# Reading a nanobody interface on a Blumeria BRCT domain-containing protein

The target is a BRCT domain-containing protein from Blumeria, possibly a single domain of it: MSVYIDNDETDKLQADGWRLLMIGVKQEGDIEQNTAKAKKFVEQAGGRVARDVSAIKGFYALFPPNKPDADHVSLFCESAGDVLEFAEEDSVVHTQQ

The starting binder is a 123-residue nanobody: QVQLVESGGGLVQAGGSLRLSCTASGRTSSLNTVAWFRQAPGKERDRVSAIFWRRGATWYHDSVKGRFTISRDNAKNTVYLQMNSLKPEDTAVYYCAASTRLIAFGESAFAYWGQGTQVTVSS

The two are predicted to dock like this:
Amino acid sequence: MSVYIDNDETDKLQADGWRLLMIGVKQEGDIEQNTAKAKKFVEQAGGRVARDVSAIKGFYALFPPNKPDADHVSLFCESAGDVLEFAEEDSVVHTQQ
Amino acid sequence: QVQLVESGGGLVQAGGSLRLSCTASGRTSSLNTVAWFRQAPGKERDRVSAIFWRRGATWYHDSVKGRFTISRDNAKNTVYLQMNSLKPEDTAVYYCAASTRLIAFGESAFAYWGQGTQVTVSS
């Protein structure tokens, strides 16, 4: 199990309104390259890479709260779609269920 | 429980335009992403464009960016793909696909598929 930021920091960022997304990476072609590109797009969109998730062949990432004229998750989606399989917001599941 | 019907395909000369339509019926309130894929003869099915209406965002493959526009008409449960400046390499069967995921790109993320519509661009 790989952890880029610890669980306590993740919890603190979520409490500050950061959105936790579970990101599935494209499984065709060079999976390692696709993963590295997706992580770079997270950082370019203002996000932070949290940890790898082997079960989905992907990783968690955190994105800051939206600004009045910017949606960091939308920016990520616009740039990263060729290397992603899907993305799913995880924090809603934790608070509702 | 969701049916997707594509229309608007056909034969067009290079440089021309077509608008594809994807009309959804059934339990459409659960859909969050609609995408267009295409498959040229002898090739794998490729991603073309996606619309994520809860996020208000769109995505385009680099090969179509600036030429194709994805949009939706909520009142008609219809997603459009406006295809301008068509090239022979755009020739393919175009598929509409839908997902309950807020963000979906890959084929495995889409549960509902249309039967496809042929687009042929002559040189």
């Amino acid at each position: 199990m790989s952890v880029y930021i610890d669980n306590d920091e993740t919890d603190k960022l979520q409490a500050d309104g950061w959105r936790l997304l579970m990101i599935g990476v494209k499984q065709e072609g060079d999976i390692e390259q696709n993963t590295a590109k997706a992580k770079k797009f997270v950082e370019q969109a203002g996000g932070r890479v949290a940890r790898d998730v082997s079960a989905i062949k992907g990783f968690y990432a955190l994105f800051p709260p939206n600004k009045p004229d910017a949606d960091h998750v939308s920016l990520f989606c616009e740039s990263a779609g060729d290397v992603l399989e899907f993305a799913e917001e995880d924090s809603v599941v934790h608070t509702q269920q | 429980q969701v049916q997707l019907v594509e229309s608007g395909g056909g034969l067009v000369q290079a440089g021309g335009s077509l608008r594809l339509s994807c009309t959804a019926s059934g339990r459409t309130s659960s859909l969050n992403t609609v995408a267009w894929f295409r498959q040229a003869p002898g090739k794998e099915r490729d991603r073309v464009s996606a619309i994520f209406w809860r996020r208000g965002a769109t995505w385009y493959h680099d090969s179509v960016k600036g030429r194709f526009t994805i949009s939706r008409d909520n009142a008609k449960n219809t997603v459009y793909l406006q295809m301008n400046s068509l090239k022979p390499e755009d020739t393919a069967v175009y598929y509409c696909a839908a997902s309950t995921r807020l963000i979906a790109f890959g084929e495995s993320a889409f549960a509902y598929w249309g039967q496809g519509t042929q687009v042929t661009v002559s040189s």

Residues are numbered sequentially along each chain, not by an antibody scheme. All structures and binding outcomes here are computed predictions, with no experimental measurement behind them.

The target site combines a helical face (Val73, Ser74, Cys77, Glu78, Gly81 and Asp82) with a strand running from Glu85 to Glu89. Target Arg19, Lys26, Glu28, Asp71 and Leu84 complete this largely acidic surface. The binder's CDR2 lies against the helix, its CDR3 follows the strand, and its framework Arg47 forms a salt bridge with target Glu85.

Each variant is built on and compared with the best design so far, called the reference, which is initially the starting nanobody.

## 1. Position 59

Tyrosine in place of Trp59, in the binder's CDR2, is predicted to be severely damaging. The tryptophan rests against target Glu78, Gly81 and Asp82, whereas the variant cannot be placed reliably on the target. Glycine leaves an open patch on a helix, and the broad indole may cover it better than a single ring.

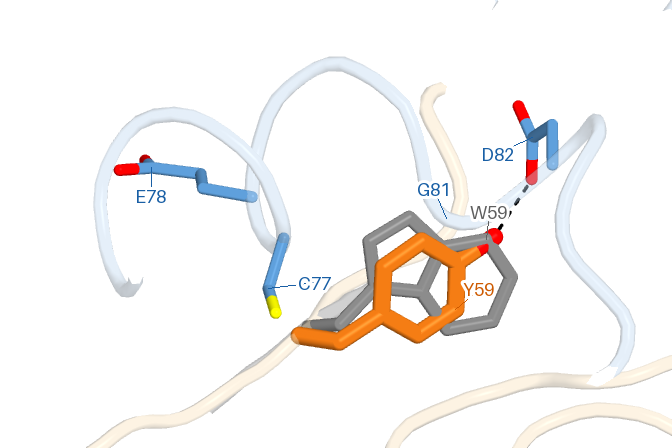
Tyrosine in place of binder Trp59 near target Glu78, Gly81 and Asp82, with the old side chain gray, the new one orange and target residues blue. Only one of the repeated predictions is pictured each time, with dashes for its possible hydrogen bonds; a bond that most other predictions lack is treated as absent in the text.

## 2. Position 105

With leucine in place of Phe105 in CDR3, the variant comes out behind in the prediction. Leucine keeps the backbone hydrogen bond to target Glu85 and the packing against Gly81 and Leu84, but loses Cys77. The shorter side chain apparently cannot span this hydrophobic patch.

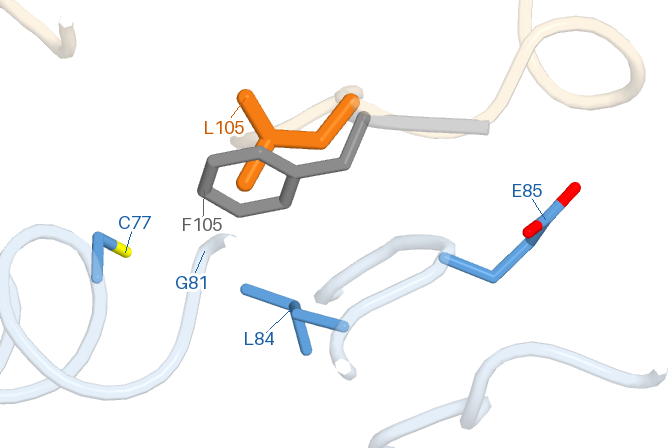
Leucine in place of binder Phe105, with target Cys77, Gly81, Leu84 and Glu85.

## 3. Positions 106 and 108

Serine in place of Gly106 and asparagine in place of Ser108 are together predicted to be very damaging. Both original CDR3 residues hydrogen-bond to target Glu85, the glycine backbone to backbone. No dependable complex emerges for the variant, and either substitution could be responsible.

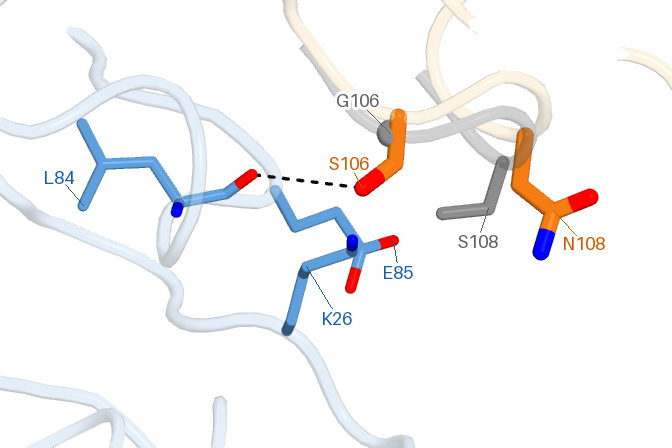
Serine and asparagine in place of binder Gly106 and Ser108, near target Lys26, Leu84 and Glu85.

## 4. Position 105

Methionine in place of binder Phe105 comes out far behind in the prediction. The ring's contacts with target Cys77, Gly81 and Leu84 give way to an uncertain binding position. Methionine is hydrophobic but flexible, which suggests that a rigid, flat shape matters here.

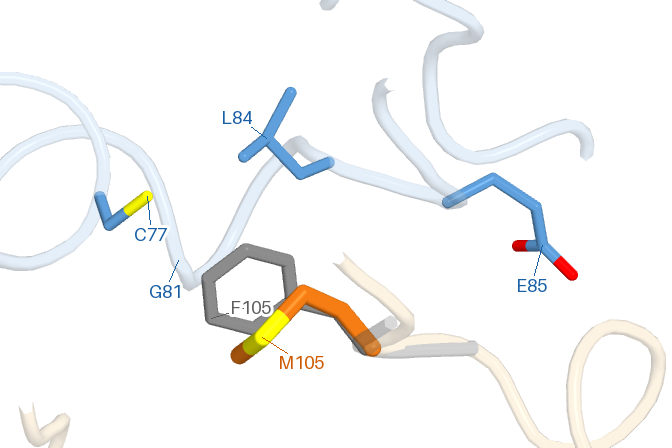
Methionine in place of binder Phe105, beside target Cys77, Gly81, Leu84 and Glu85.

## 5. Position 105

Isoleucine in place of binder Phe105 is predicted to be damaging. Like leucine, it retains target Gly81, Leu84 and the backbone bond to Glu85 while losing Cys77. Binder Arg47 gains packing against target Lys26, without making up the difference. All three nonaromatic replacements thus fall short of the ring.

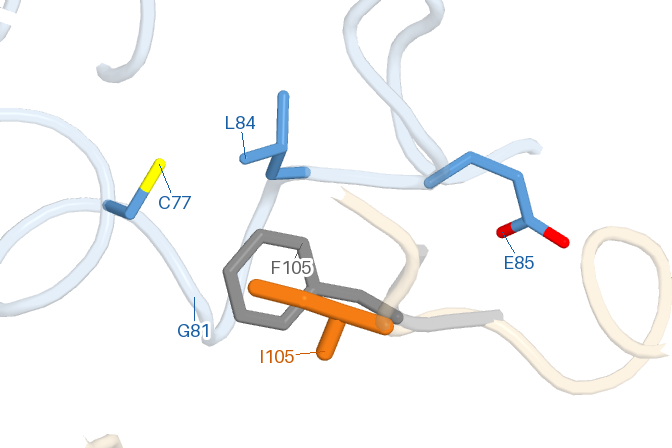
Isoleucine in place of binder Phe105, shown with target Cys77, Gly81, Leu84 and Glu85.

## 6. Position 52

Leucine in place of Phe52, in CDR2, leaves the variant behind in the prediction. The phenylalanine only grazes target Cys77; leucine packs against it, and binder Leu102 gains contact with target Leu21. However, binder Arg47 loses its salt bridge to target Glu85 and its hydrogen bond to the Leu84 backbone. Phe52 may help position other binder residues.

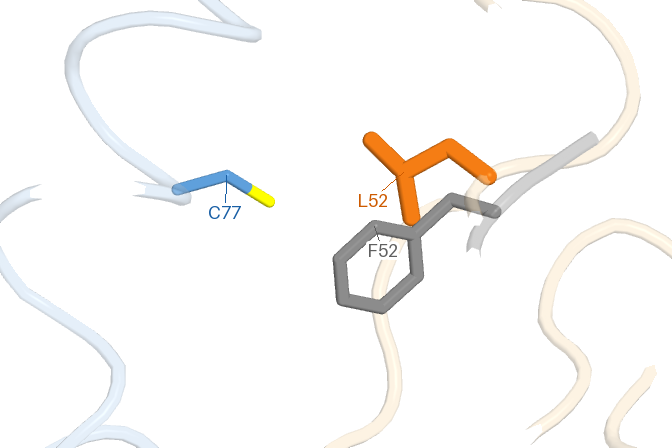
Leucine in place of binder Phe52, next to target Cys77.

## 7. Positions 106 and 107

The prediction puts threonine in place of Gly106, combined with proline in place of Glu107, far behind. In the reference, binder Gly106 pairs with the backbone of target Glu85, which binder Glu107 merely brushes. The variant has no credible docked arrangement. Both substitutions restrict the backbone, so either might distort this stretch of CDR3.

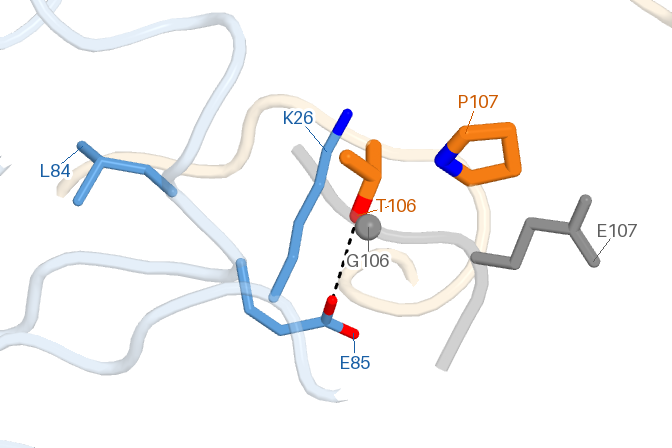
Threonine and proline in place of binder Gly106 and Glu107, near target Lys26, Leu84 and Glu85.

## 8. Positions 101 and 104

Isoleucine in place of Arg101, with tyrosine in place of Ala104, is predicted to be highly damaging. In the reference CDR3, the arginine packs against target Phe86 and forms a salt bridge with Glu88, while the alanine sits at the edge of contact with Glu85 and Phe86. The variant's placement is unreliable. Tyrosine could crowd the strand, but the two effects cannot be separated.

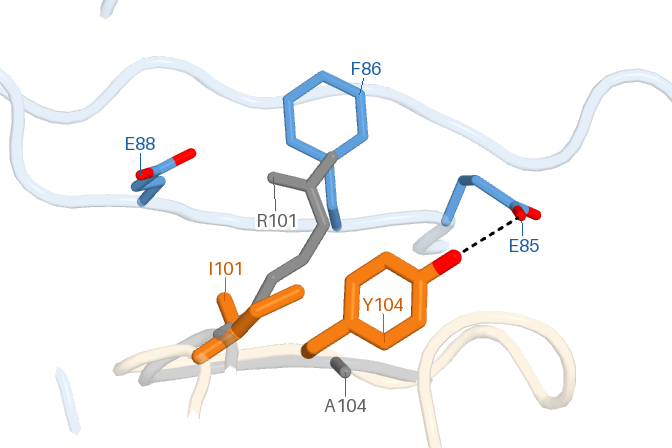
Isoleucine and tyrosine in place of binder Arg101 and Ala104, with target Glu85, Phe86 and Glu88.

## 9. Position 103

Tyrosine in place of Ile103, in CDR3, is predicted to be advantageous. It preserves the packing on target Cys77 and Ala87 and the backbone bond to Ala87, and also reaches Val73. Binder Arg55 gives up its own contact with that valine, while binder Phe105 gains packing on target Glu85. The longer aromatic side chain probably fills the space between helix and strand more fully. This variant becomes the reference.

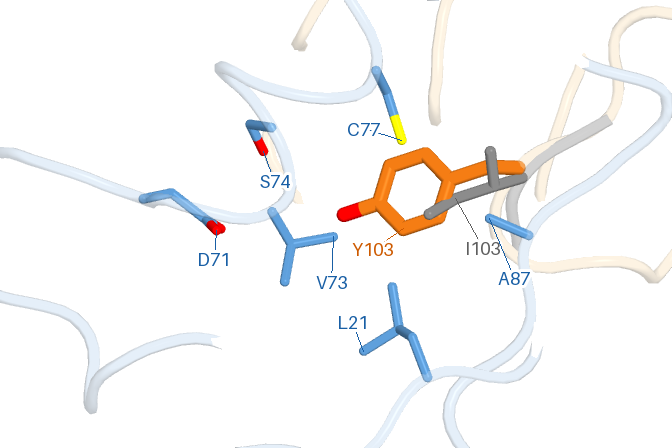
Tyrosine in place of binder Ile103, among target Leu21, Val73, Cys77 and Ala87.

## 10. Positions 102 and 104

With isoleucine in place of Leu102 and threonine in place of Ala104, the variant falls far behind in the prediction. Binder Leu102 donates or accepts a backbone hydrogen bond with target Glu88 and packs on Glu89; isoleucine only skims Ala87 and Glu89. Position 104 stays peripheral, and binder Arg55 switches its salt bridge from target Asp71 to Glu89. Branching near the backbone at either position may disturb the fit along the strand.

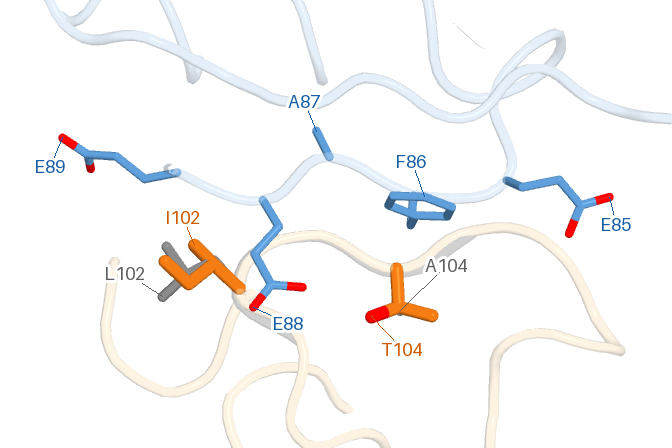
Isoleucine and threonine in place of binder Leu102 and Ala104, along target Glu85 to Glu89.

## 11. Positions 57 and 104

Isoleucine in place of Ala57, plus serine in place of Ala104, is predicted to be damaging. In the current reference, Ala57 of CDR2 lies against target Glu78; isoleucine contacts Ser74 instead. Serine remains marginal, and binder Arg55 again trades target Asp71 for Glu89. Binder Glu44 moves away from the like-charged target Glu28. Added bulk may shift CDR2, though neither substitution is tested alone.

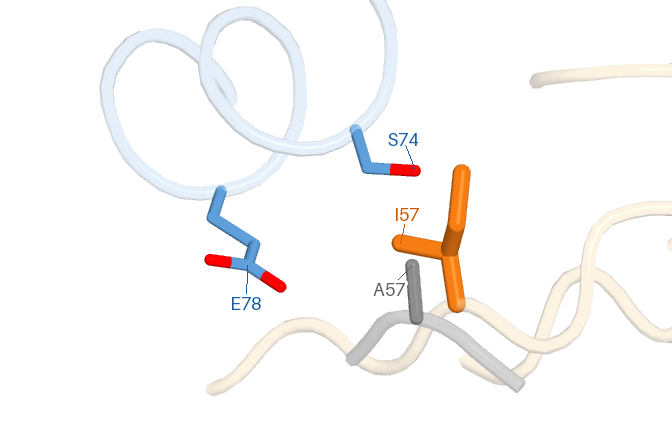
Isoleucine in place of binder Ala57, with target Ser74 and Glu78.

## 12. Position 52

Leucine in place of Phe52, now alongside binder Tyr103, comes out far behind in the prediction. The faint contact with target Cys77 disappears, and binder Ala57 leaves target Glu78, although Tyr103 gains a hydrogen bond to target Arg19. In both backgrounds, this substitution costs contacts elsewhere, consistent with a supporting role for the ring.

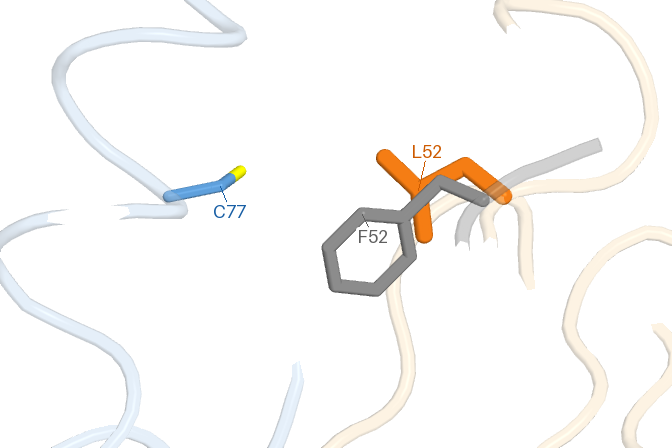
Leucine in place of binder Phe52, near target Cys77.

## 13. Positions 52 and 103

Tyrosine in place of Phe52 and threonine in place of Tyr103 are jointly predicted to be severely damaging, and no trustworthy complex results. Threonine is probably too short to span target Val73, Cys77 and Ala87 as the tyrosine does. The new hydroxyl at binder position 52, near target Cys77, may also contribute.

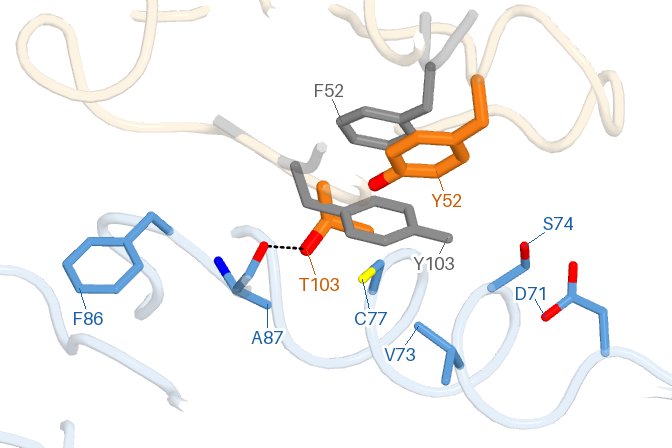
Tyrosine and threonine in place of binder Phe52 and Tyr103, with target Val73, Cys77 and Ala87.

## 14. Position 101

Proline in place of binder Arg101 is predicted to be tolerated, leaving the variant about level with the reference, which is retained. By now the arginine packs on target Phe86 without its earlier salt bridge, and proline makes no lasting contact. Neither that packing nor the positive charge seems essential.

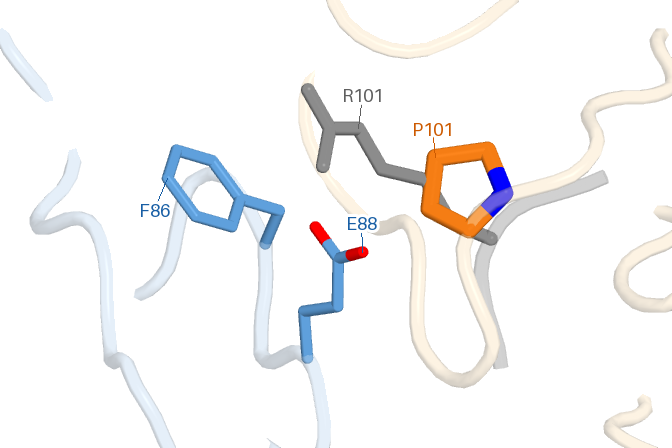
Proline in place of binder Arg101, beside target Phe86 and Glu88.

## 15. Positions 55 and 103

Lysine in place of Arg55, with arginine in place of Tyr103, comes out behind in the prediction. Binder Arg103 keeps the tyrosine's packing and backbone bond, but Lys55 lacks the salt bridge to target Asp71, and binder Ala57 loses target Glu78. Both new side chains lie near target Arg19, so repulsion between positive charges is a plausible cost.

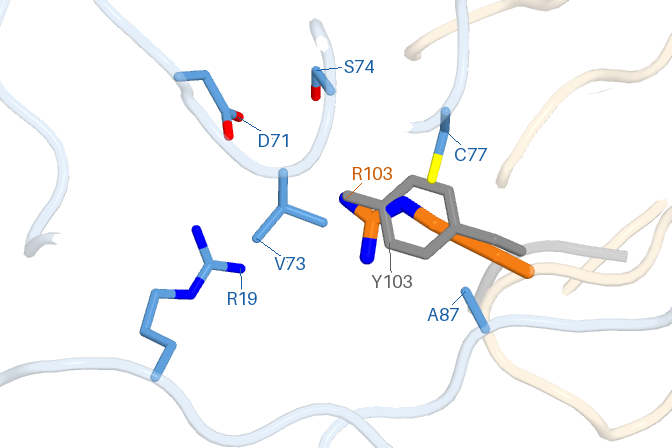
Arginine in place of binder Tyr103, with target Arg19, Val73, Cys77 and Ala87.

## 16. Positions 103 and 108

Glutamate in place of Tyr103, together with glycine in place of Ser108, is predicted to be very damaging. The variant has no well-defined position on the target. Glutamate would bring charge to the nonpolar patch of target Val73, Cys77 and Ala87, while glycine removes the hydroxyl that bonds to target Glu85. Either could explain the result.

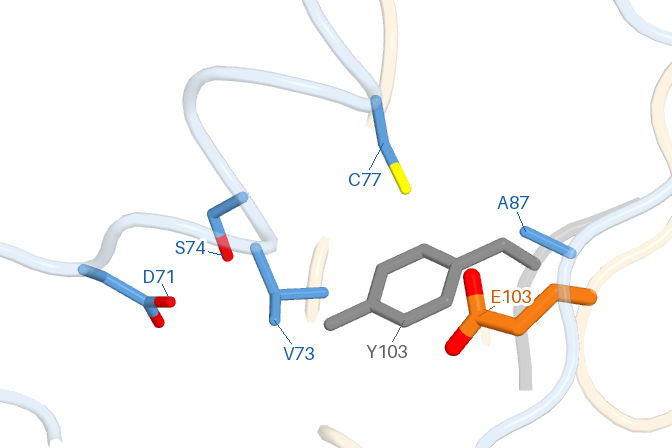
Glutamate in place of binder Tyr103, near target Asp71, Val73, Cys77 and Ala87.

## 17. Position 101

Aspartate in place of binder Arg101 lands far behind in the prediction, with no convincing complex. Since proline is tolerated, losing the packing on target Phe86 is an unlikely explanation. More probably, the negative charge is repelled by target Glu88.

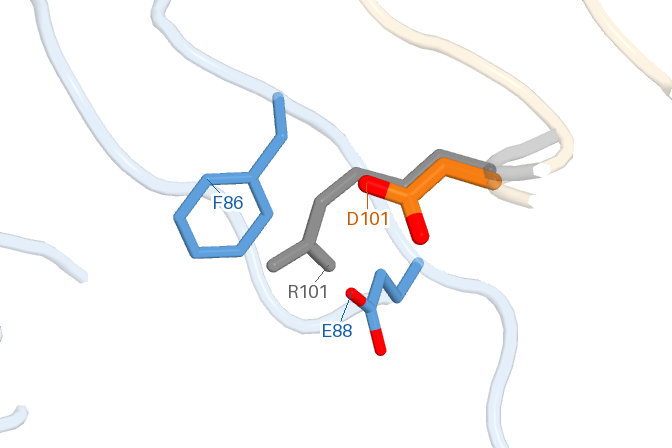
Aspartate in place of binder Arg101, with target Phe86 and Glu88.

## 18. Positions 55 and 101

With aspartate in place of Arg55 and leucine in place of Arg101, the variant comes out ahead in the prediction. Binder Asp55 gains a hydrogen bond to target Ser74, although the former salt bridge with Asp71 becomes a meeting of like charges. Leucine keeps the packing on target Phe86, a natural partner for a hydrophobic side chain.

Elsewhere, binder Leu102 gains packing on target Glu88 and binder Glu44 leaves target Glu28, while binder Arg54 approaches the like-charged target Arg19. These mixed changes do not fully explain the gain, and neither substitution can be credited alone. Both are carried forward.

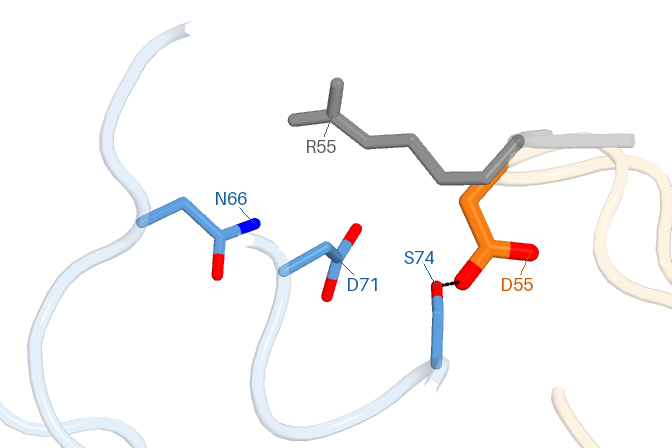
Aspartate in place of binder Arg55, with target Asn66, Asp71 and Ser74.

## The resulting design

Variant 18 is the best design overall, carrying Asp55, Leu101 and Tyr103. Its interface is modelled with confidence, and it comes out far ahead of the starting nanobody in the prediction.

Its sequence is: QVQLVESGGGLVQAGGSLRLSCTASGRTSSLNTVAWFRQAPGKERDRVSAIFWRDGATWYHDSVKGRFTISRDNAKNTVYLQMNSLKPEDTAVYYCAASTLLYAFGESAFAYWGQGTQVTVSS

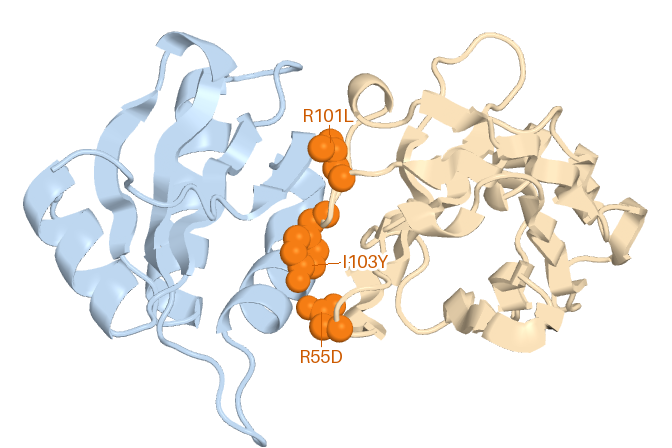
The whole final complex, with the target pale blue, the binder pale orange and side chains that differ from the start as orange spheres.

## What this target wants from a binder

The predictions favor three aromatic side chains on the binder: Trp59 over target Glu78, Gly81 and Asp82; Tyr103 across Val73, Cys77 and Ala87; and Phe105 across Cys77, Gly81 and Leu84. They also favor keeping binder Phe52, despite its minimal direct contact.

Along the target strand, the favored design pairs the backbones of binder Tyr103, Phe105 and Gly106 with target Ala87 and Glu85. Binder Leu102 bonds to target Glu88, and binder Arg47 and Ser108 engage target Glu85. Keeping Leu102, Gly106, Ser108 and the small Ala57 and Ala104 is the cautious choice, although these are changed only in pairs.

At the margins, the predictions favor binder Asp55 and Leu101 together, offering a hydrogen bond to target Ser74 and a nonpolar partner for Phe86. They disfavor smaller or nonaromatic replacements for the binder's rings, aspartate at binder position 101 and, more tentatively, extra positive charge near target Arg19. Although the site is acidic, the favored design has two fewer arginines than the start, suggesting that local fit counts for more than overall opposite charge.